Q: What is the target, and where does the binder sit on it?

A: It is a bacterial ACT domain-containing protein. The site is a surface of beta strands and adjoining loops, with aromatic, polar and charged side chains.

Q: The target's sequence is: MSIKQISIFVENKPGALYGLTGVLAQNKVDLRALSLAETSEFGIVRIIVNDVYKATTVLKDAGYVHSITPVVGVAIPDVPGGLNRVLQVLSNAKINVEYMYAFLGGKQANSAYMIFRVQDVEAAEQALAQRDIKVLDQDQMAGV

The starting design, a 79-residue minibinder, is: SPLNSRAGRKIREEIGPLFDTESDFEQAVAATAELGVDADDDINAIIRFVKRSVAEGIVTKSEVLAVFLFLVKEVAKRQ

A model of the two together, with the target as the first chain:
């Protein structure tokens, strides 16, 4: 089961990110990864969490508009060229990476963990697995 | 039915295909009615921002309903 990303829409103004992360912290939502994209009109905070149900419940109760997007989680050897090898596999399979971001910190092992958003998550996971690249699922992510 | 309103027909015509599912589109239209966001200028502004956000690659298809709902709520706050 692929990793679920939560996309949270906020006003593009000072303190918006502080307010959101404060709500998450107050409710003990453990952030595993975070990315921010902004336009002049709004910000999109994209997060990975261990407990999606808890996080979405907290966000709904606090009035945040959010959505769920499947994404690909990849364990990348923390050596020069590790990311490039993953990107080469995706490129050879003709899979476009719409955006990507890293986990906030490595908790376990000598691997970097990356999130990739692609249009066809199943195809990306299959292409990576065929090349012996470790693909994380939502349950396995809790151990990293 | 909100789907047959002026706003509902405009949203379907202009950005209907951008929604991930028909259910997402229906929820979007229902939200405009529920929150009283039905003025032509407001609907047109929301449509323009959604179109631009998708065209520029900032918002993915699975996020279209959420950005639409966010914009509707922002307009509703100003009423």
């Amino acid at each position: 089961m692929s990793i679920k990303q939560i996309s949270i829409f906020v006003e593009n103004k000072p303190g918006a990110l502080y307010g959101l992360t404060g709500v998450l912290a107050q409710n003990k939502v453990d952030l595993r990864a975070l990315s921010l994209a902004e336009t002049s009109e709004f910000g999109i905070v994209r997060i990975i969490v261990n407990d999606v149900y808890k996080a979405t419940t907290v966000l709904k109760d606090a009035g945040y508009v959010h959505s769920i997007t499947p994404v690909v989680g990849v364990a990348i050897p923390d050596v020069p060229g590790g990311l490039n090898r993953v990107l080469q596999v995706l490129s050879n399979a003709k899979i476009n990476v719409e955006y990507m971001y890293a986990f906030l910190g490595g908790k376990q092992a000598n691997s970097a963990y990356m999130i990739f958003r692609v249009q066809d998550v199943e195809a990306a996971e299959q292409a990576l697995a065929q090349r012996d690249i470790k693909v994380l699922d939502q349950d396995q992510m809790a151990g990293v | 039915s909100p789907l047959n309103s002026r706003a509902g027909r405009k949203i379907r015509e202009e950005i209907g295909p951008l929604f991930d599912t028909e259910s997402d589109f229906e929820q979007a239209v229902a939200a405009t009615a529920e929150l009283g966001v039905d003025a032509d200028d407001d609907i047109n502004a929301i449509i323009r921002f959604v179109k631009r956000s998708v065209a520029e690659g900032i918002v993915t298809k699975s996020e279209v309903l959420a950005v639409f709902l966010f914009l509707v709520k922002e307009v509703a706050k100003r009423q």

What are the comparisons based on?

A: Every structure and binding outcome here is a computed prediction, not a measurement.

Q: The first mutant swaps binder Glu63 to Trp and Val67 to Phe. Glu63 hydrogen-bonds to target Ser7, touches Phe9 and forms a salt bridge with Arg46; Val67 rests on target Phe9 and Phe42. How does it fare against the start?

A: It is predicted to fare far worse, so the start remains the current lead. No reliable pose emerges. Lost polar contacts or added bulk could be responsible, but neither swap can be blamed alone.

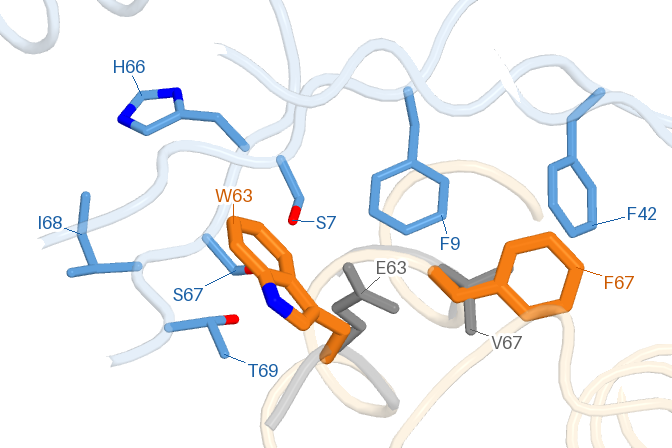
Glu63 to Trp and Val67 to Phe are overlaid on the earlier pose near target Ser7, Phe9 and Phe42, with old side chains gray, new ones orange and target residues blue. In every panel, a dashed line is a polar contact in that particular model; only those that persist from model to model count as bonds in the text.

Q: How would you characterise Val67 to Trp alone, at that contact with target Phe9 and Phe42?

A: Neutral: predicted binding is about the same, and Val67 stays. Tryptophan touches both rings. Target Phe42 gains contacts with binder Leu71 and Glu74 but loses Val59, suggesting that the bulk merely redistributes the packing.

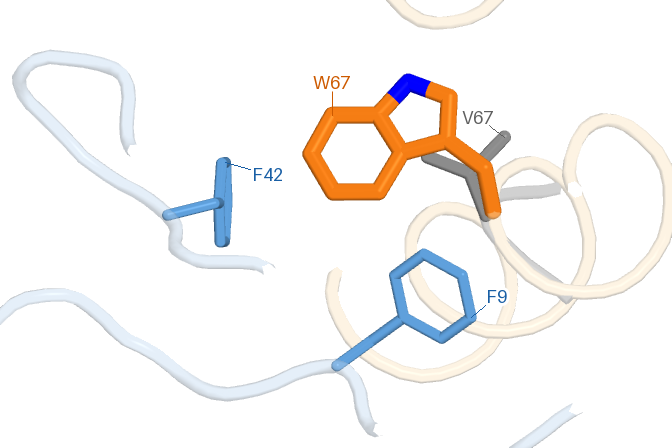
Val67 to Trp is shown with target Phe9 and Phe42.

Q: Binder Ala66 lies against target Phe9. Would you keep or drop Ala66 to Gln?

A: Drop it; predicted binding suffers. The mutant cannot be placed with confidence, but a longer, polar side chain may fit poorly so near the ring.

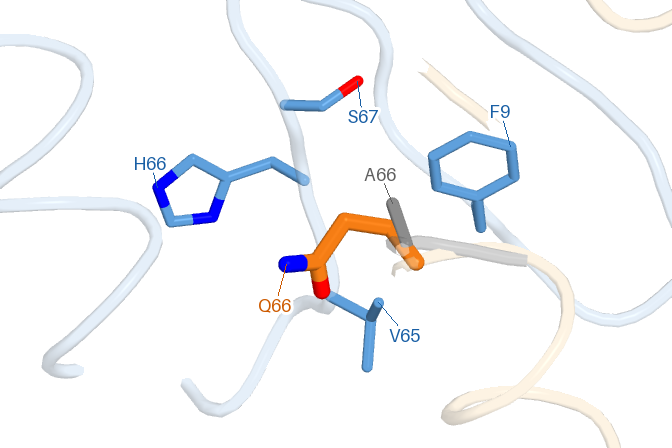
Ala66 to Gln is shown with target Phe9, Val65, His66 and Ser67.

Q: Binder Ala45, in helix 3, has no consistent target contact. Is Ala45 to Arg affinity-enhancing, affinity-reducing or neutral?

A: Affinity-enhancing in the prediction, making this mutant the current lead. Arginine finds no steady partner here either, so the contacts do not explain the gain.

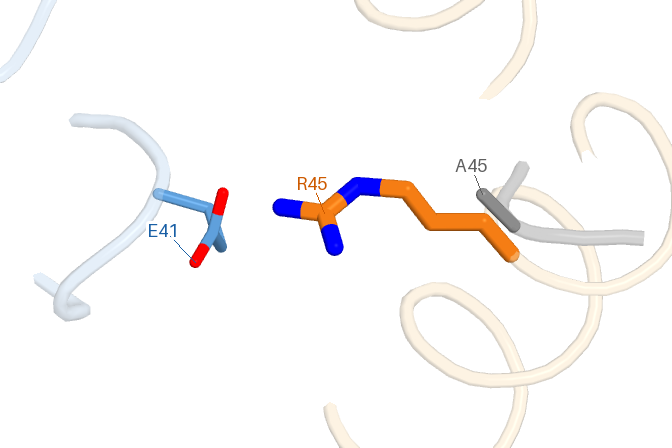
Ala45 to Arg is shown with target Glu41.

Q: On the same helix, Phe49 touches target Glu41. What consequence does Phe49 to Ile have?

A: Predicted binding becomes much stronger, and the swap carries forward. Isoleucine touches both Glu41 and Phe42 of the target. Binder Arg52 also gains a salt bridge to that glutamate, and binder Ser53 meets that phenylalanine. The smaller, branched side chain may let helix 3 settle more snugly.

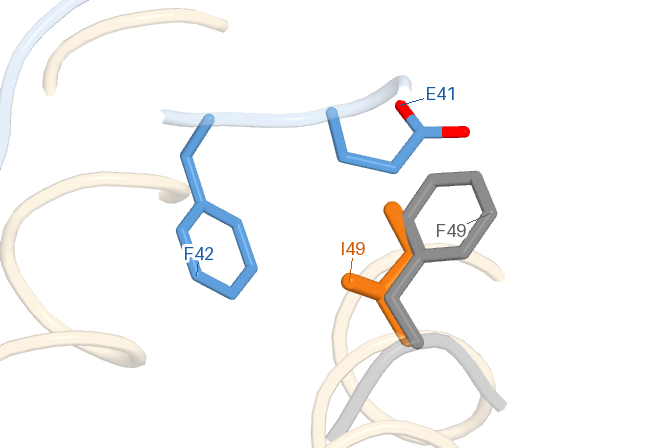
Phe49 to Ile is shown with target Glu41 and Phe42.

Q: Thr60, in a binder loop, only grazes target Thr69, Glu98, Tyr99 and Arg117. How does Thr60 to Tyr fare against the current lead?

A: It is predicted to fare better and is retained. Tyrosine lies against target Glu98 and Tyr99 and hydrogen-bonds to the backbone of Glu98. Its long, hydroxyl-tipped ring probably spans a gap that threonine cannot.

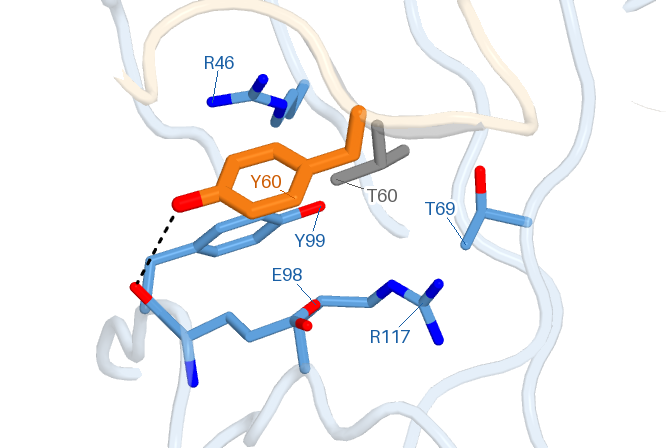
Thr60 to Tyr is shown with target Thr69, Glu98, Tyr99 and Arg117.

Q: Back at the binder alanine beside target Phe9, how would you characterise Ala66 to Leu?

A: Strongly unfavourable: modelled binding suffers badly, so alanine stays. There is no dependable pose to inspect. Since polar glutamine and hydrophobic leucine both do worse, limited space is the likely problem.

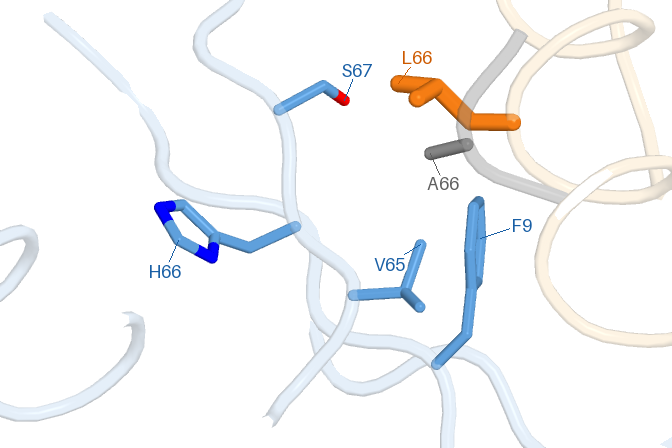
Ala66 to Leu is shown with target Phe9, Val65, His66 and Ser67.

Q: Binder Phe70 nestles among target Phe9, Val10, Glu11, Phe42 and Val65. Would you keep Phe70 to Ala?

A: Drop it; predicted binding falls sharply. Alanine reaches only target Phe9 and Val65. Neighbouring contacts shift too: binder Glu63 and Ala66 lose target Phe9, while binder Leu71 gains it. The large ring appears to anchor helix 4 by covering surface that a methyl group cannot.

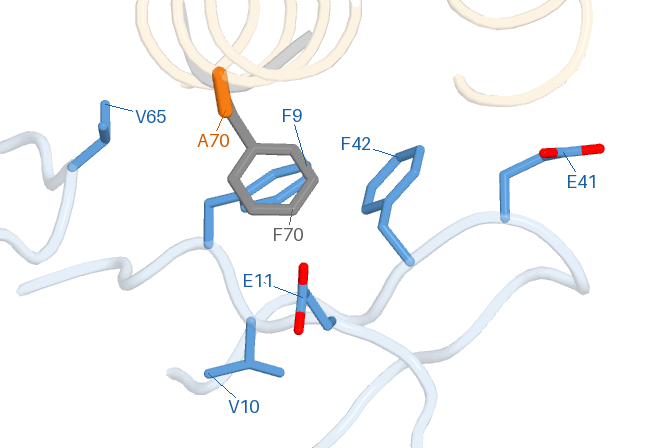
Phe70 to Ala is shown with target Phe9, Val10, Glu11, Phe42 and Val65.

Q: Binder Ser62 hydrogen-bonds to target Thr69 and the backbone of Ser67, while binder Val67 touches target Phe9 and Phe42. How would you classify Ser62 to Asp together with Val67 to Leu?

A: As predicted to enhance affinity, so both swaps join the current lead. Aspartate preserves the hydrogen bonds and adds a salt bridge to target Arg117, while leucine touches both rings. Binder Ile58, Val59 and Tyr60 gain contacts with target Phe42, Phe9 and Arg117, respectively. Charge pairing and fuller packing may both help, but their contributions cannot be separated.

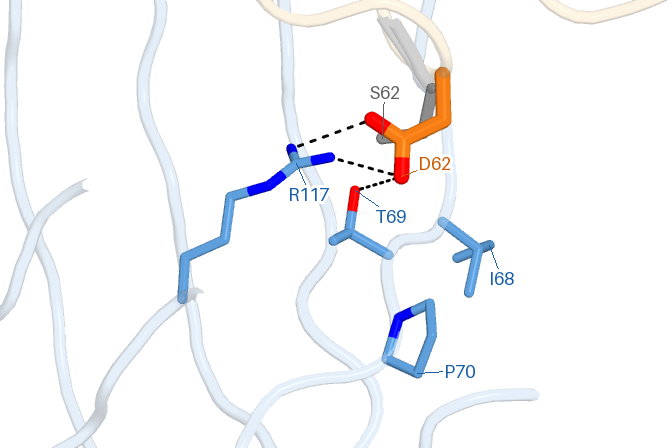
Ser62 to Asp is shown with target Ile68, Thr69, Pro70 and Arg117.

Q: Binder Lys73 leans on target Val65. What does Lys73 to Gly do to binding?

A: Predicted binding is essentially unchanged, and lysine stays. Glycine makes no lasting target contact, which suggests that the lysine's packing contributes little.

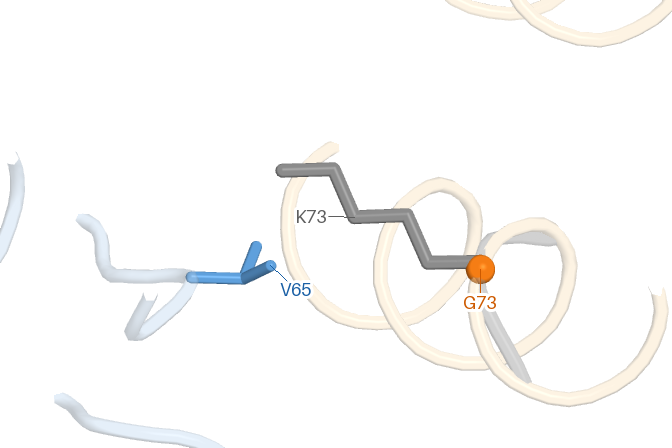
Lys73 to Gly is shown with target Val65.

Q: Binder Asp62 pairs with target Arg117 and hydrogen-bonds to Thr69 and the Ser67 backbone. How does Asp62 to Glu fare?

A: About equally in the prediction, so aspartate remains. Glutamate loses the hydrogen bond to target Thr69 but still touches it, and keeps the backbone bond and salt bridge. Either acid seems able to serve here.

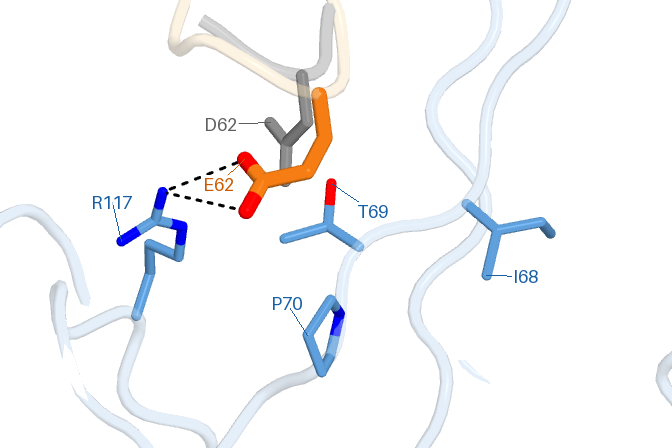
Asp62 to Glu is shown with target Ile68, Thr69, Pro70 and Arg117.

Q: Binder Glu74 sits against target Glu11, another negative charge. How would you characterise Glu74 to Lys?

A: Neutral: computed binding hardly moves, and the swap is not adopted. Lysine only brushes target Glu41 and forms no bridge to Glu11. Perhaps the repulsion is mild, or lost packing offsets its removal.

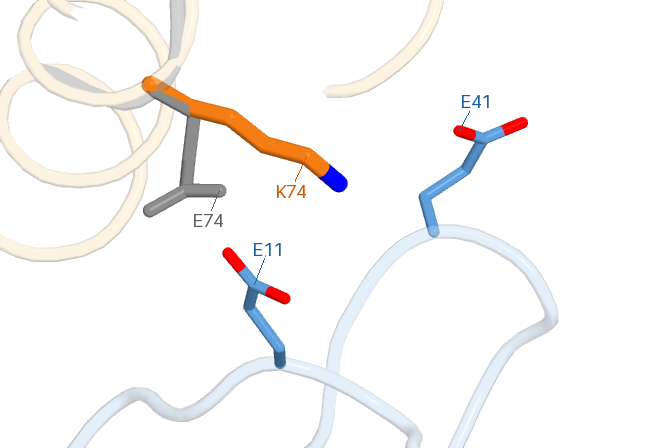
Glu74 to Lys is shown with target Glu11 and Glu41.

Q: Binder Glu63 now touches target Ile44 as well as Phe9, while still bonding to Ser7 and Arg46. Would you keep or drop Glu63 to Phe?

A: Drop it; binding is expected to suffer greatly. No trustworthy pose results. Phenylalanine can supply neither the hydrogen bond nor the salt bridge, and its ring may crowd the site.

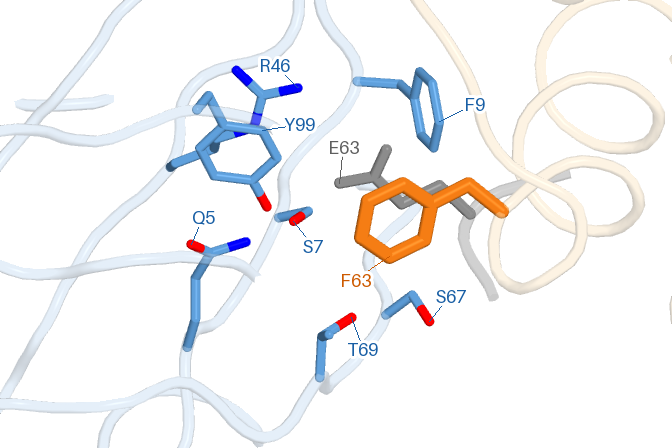
Glu63 to Phe is shown with target Ser7, Phe9, Arg46 and their neighbours.

Q: Binder Ile49 contacts target Glu41 and Phe42. How would you classify Ile49 to Val?

A: Neutral for predicted affinity, so the current lead keeps isoleucine. Valine reaches the same partners, suggesting that a compact, branched hydrophobic residue is enough.

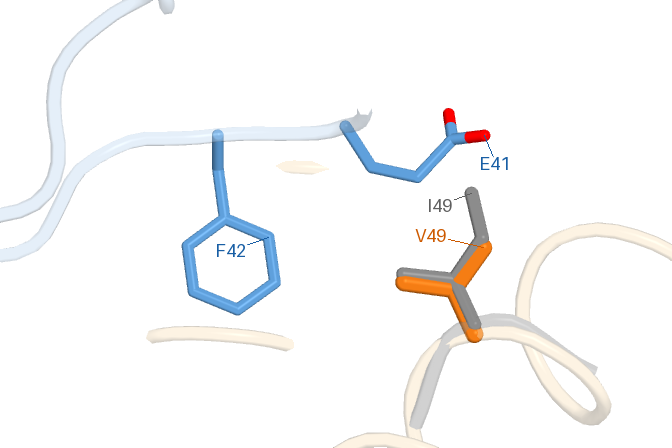
Ile49 to Val is shown with target Glu41 and Phe42.

Q: What is the consequence of Glu63 to His, replacing the binder's partner for target Ser7, Phe9, Ile44 and Arg46?

A: Predicted binding becomes far weaker, and glutamate stays. Histidine hydrogen-bonds to target Ser7 and Thr69 but lacks the salt bridge and the original packing. Binder Val59, Tyr60 and Asp62 lose contacts as well. Hydrogen bonding alone seems insufficient: every replacement tried here removes the negative charge and adds a ring, and either change could hurt.

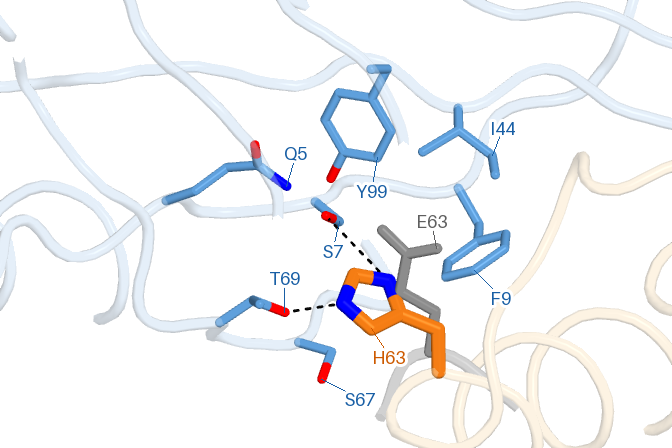
Glu63 to His is shown with target Ser7, Phe9, Ile44 and Thr69.

Q: Binder Lys61 has no regular partner on the target. How does Lys61 to Arg compare with the current lead?

A: It is predicted to fare about equally, and lysine is retained. Arginine also stays unengaged, so trading one positive side chain for another probably leaves the interface alone.

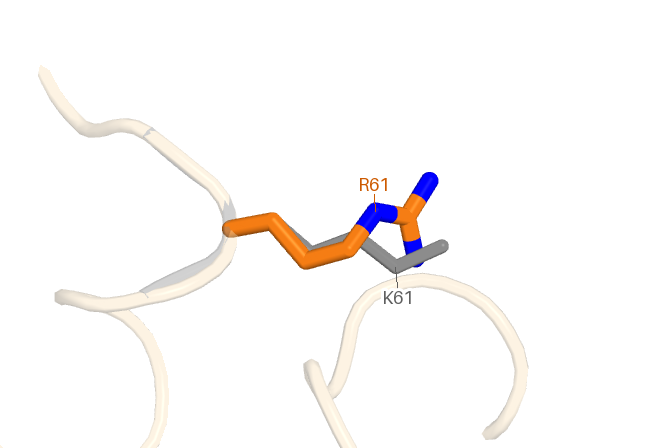
Lys61 to Arg is shown with no target residue near enough to draw.

Q: In the current lead, binder Arg45 has a salt bridge to target Glu41. How would you characterise Arg45 to Ala?

A: Neutral: modelled binding is about the same, and arginine stays. Alanine has no steady contact, so the bridge appears dispensable, perhaps because binder Arg52 pairs with the same glutamate. Arginine's earlier benefit may depend on the surrounding sequence.

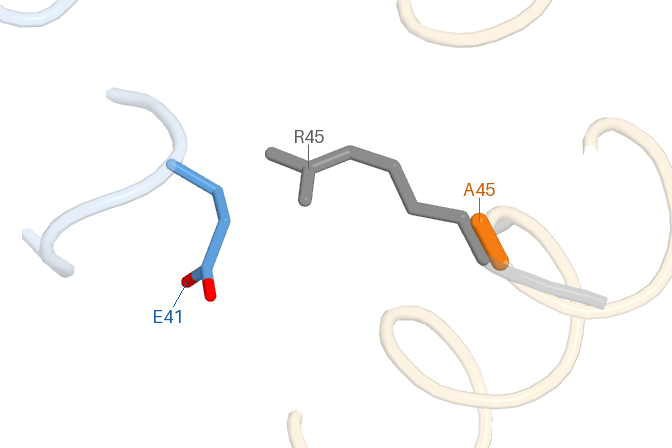
Arg45 to Ala is shown with target Glu41.

Q: Which design comes out best overall?

A: The one combining Ala45 to Arg, Phe49 to Ile, Thr60 to Tyr, Ser62 to Asp and Val67 to Leu. It is predicted to bind far better than the start, with a confidently modelled interface.

Its sequence is: SPLNSRAGRKIREEIGPLFDTESDFEQAVAATAELGVDADDDINRIIRIVKRSVAEGIVYKDEVLALFLFLVKEVAKRQ

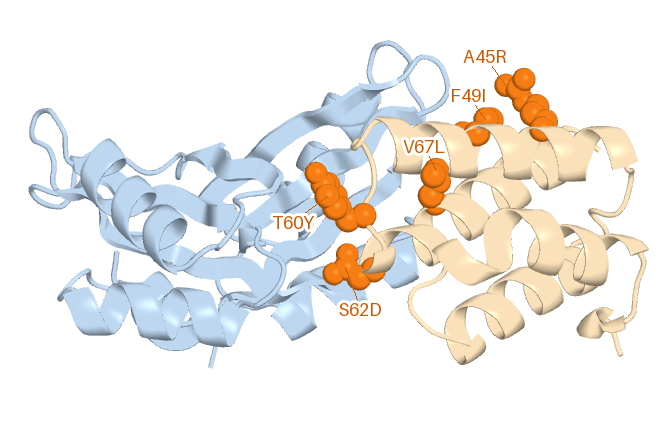
The whole final complex shows the target in pale blue and the binder in pale orange, with side chains that differ from the start as orange spheres.

Q: What does this target want from a binder?

A: The predictions favour hydrophobic cover over target Phe9 and Phe42, flanked by matched charges. Helix 4 appears to depend on a large aromatic side chain at Phe70, a small one at Ala66, and Glu63 to engage target Ser7 and Arg46. Binder position 62 accepts either acid opposite target Arg117. Binder position 67 tolerates hydrophobic residues of different sizes, with leucine favoured in combination with Asp62.

Elsewhere on the binder, they favour isoleucine or valine at 49, against target Glu41 and Phe42, and tyrosine at 60, reaching target Glu98 and Tyr99. The swaps tried at binder positions 61, 73 and 74 matter little, as does removing Arg45 from the best design. The changes they argue against are enlarging Ala66, stripping the ring from Phe70 and replacing Glu63 with an aromatic residue.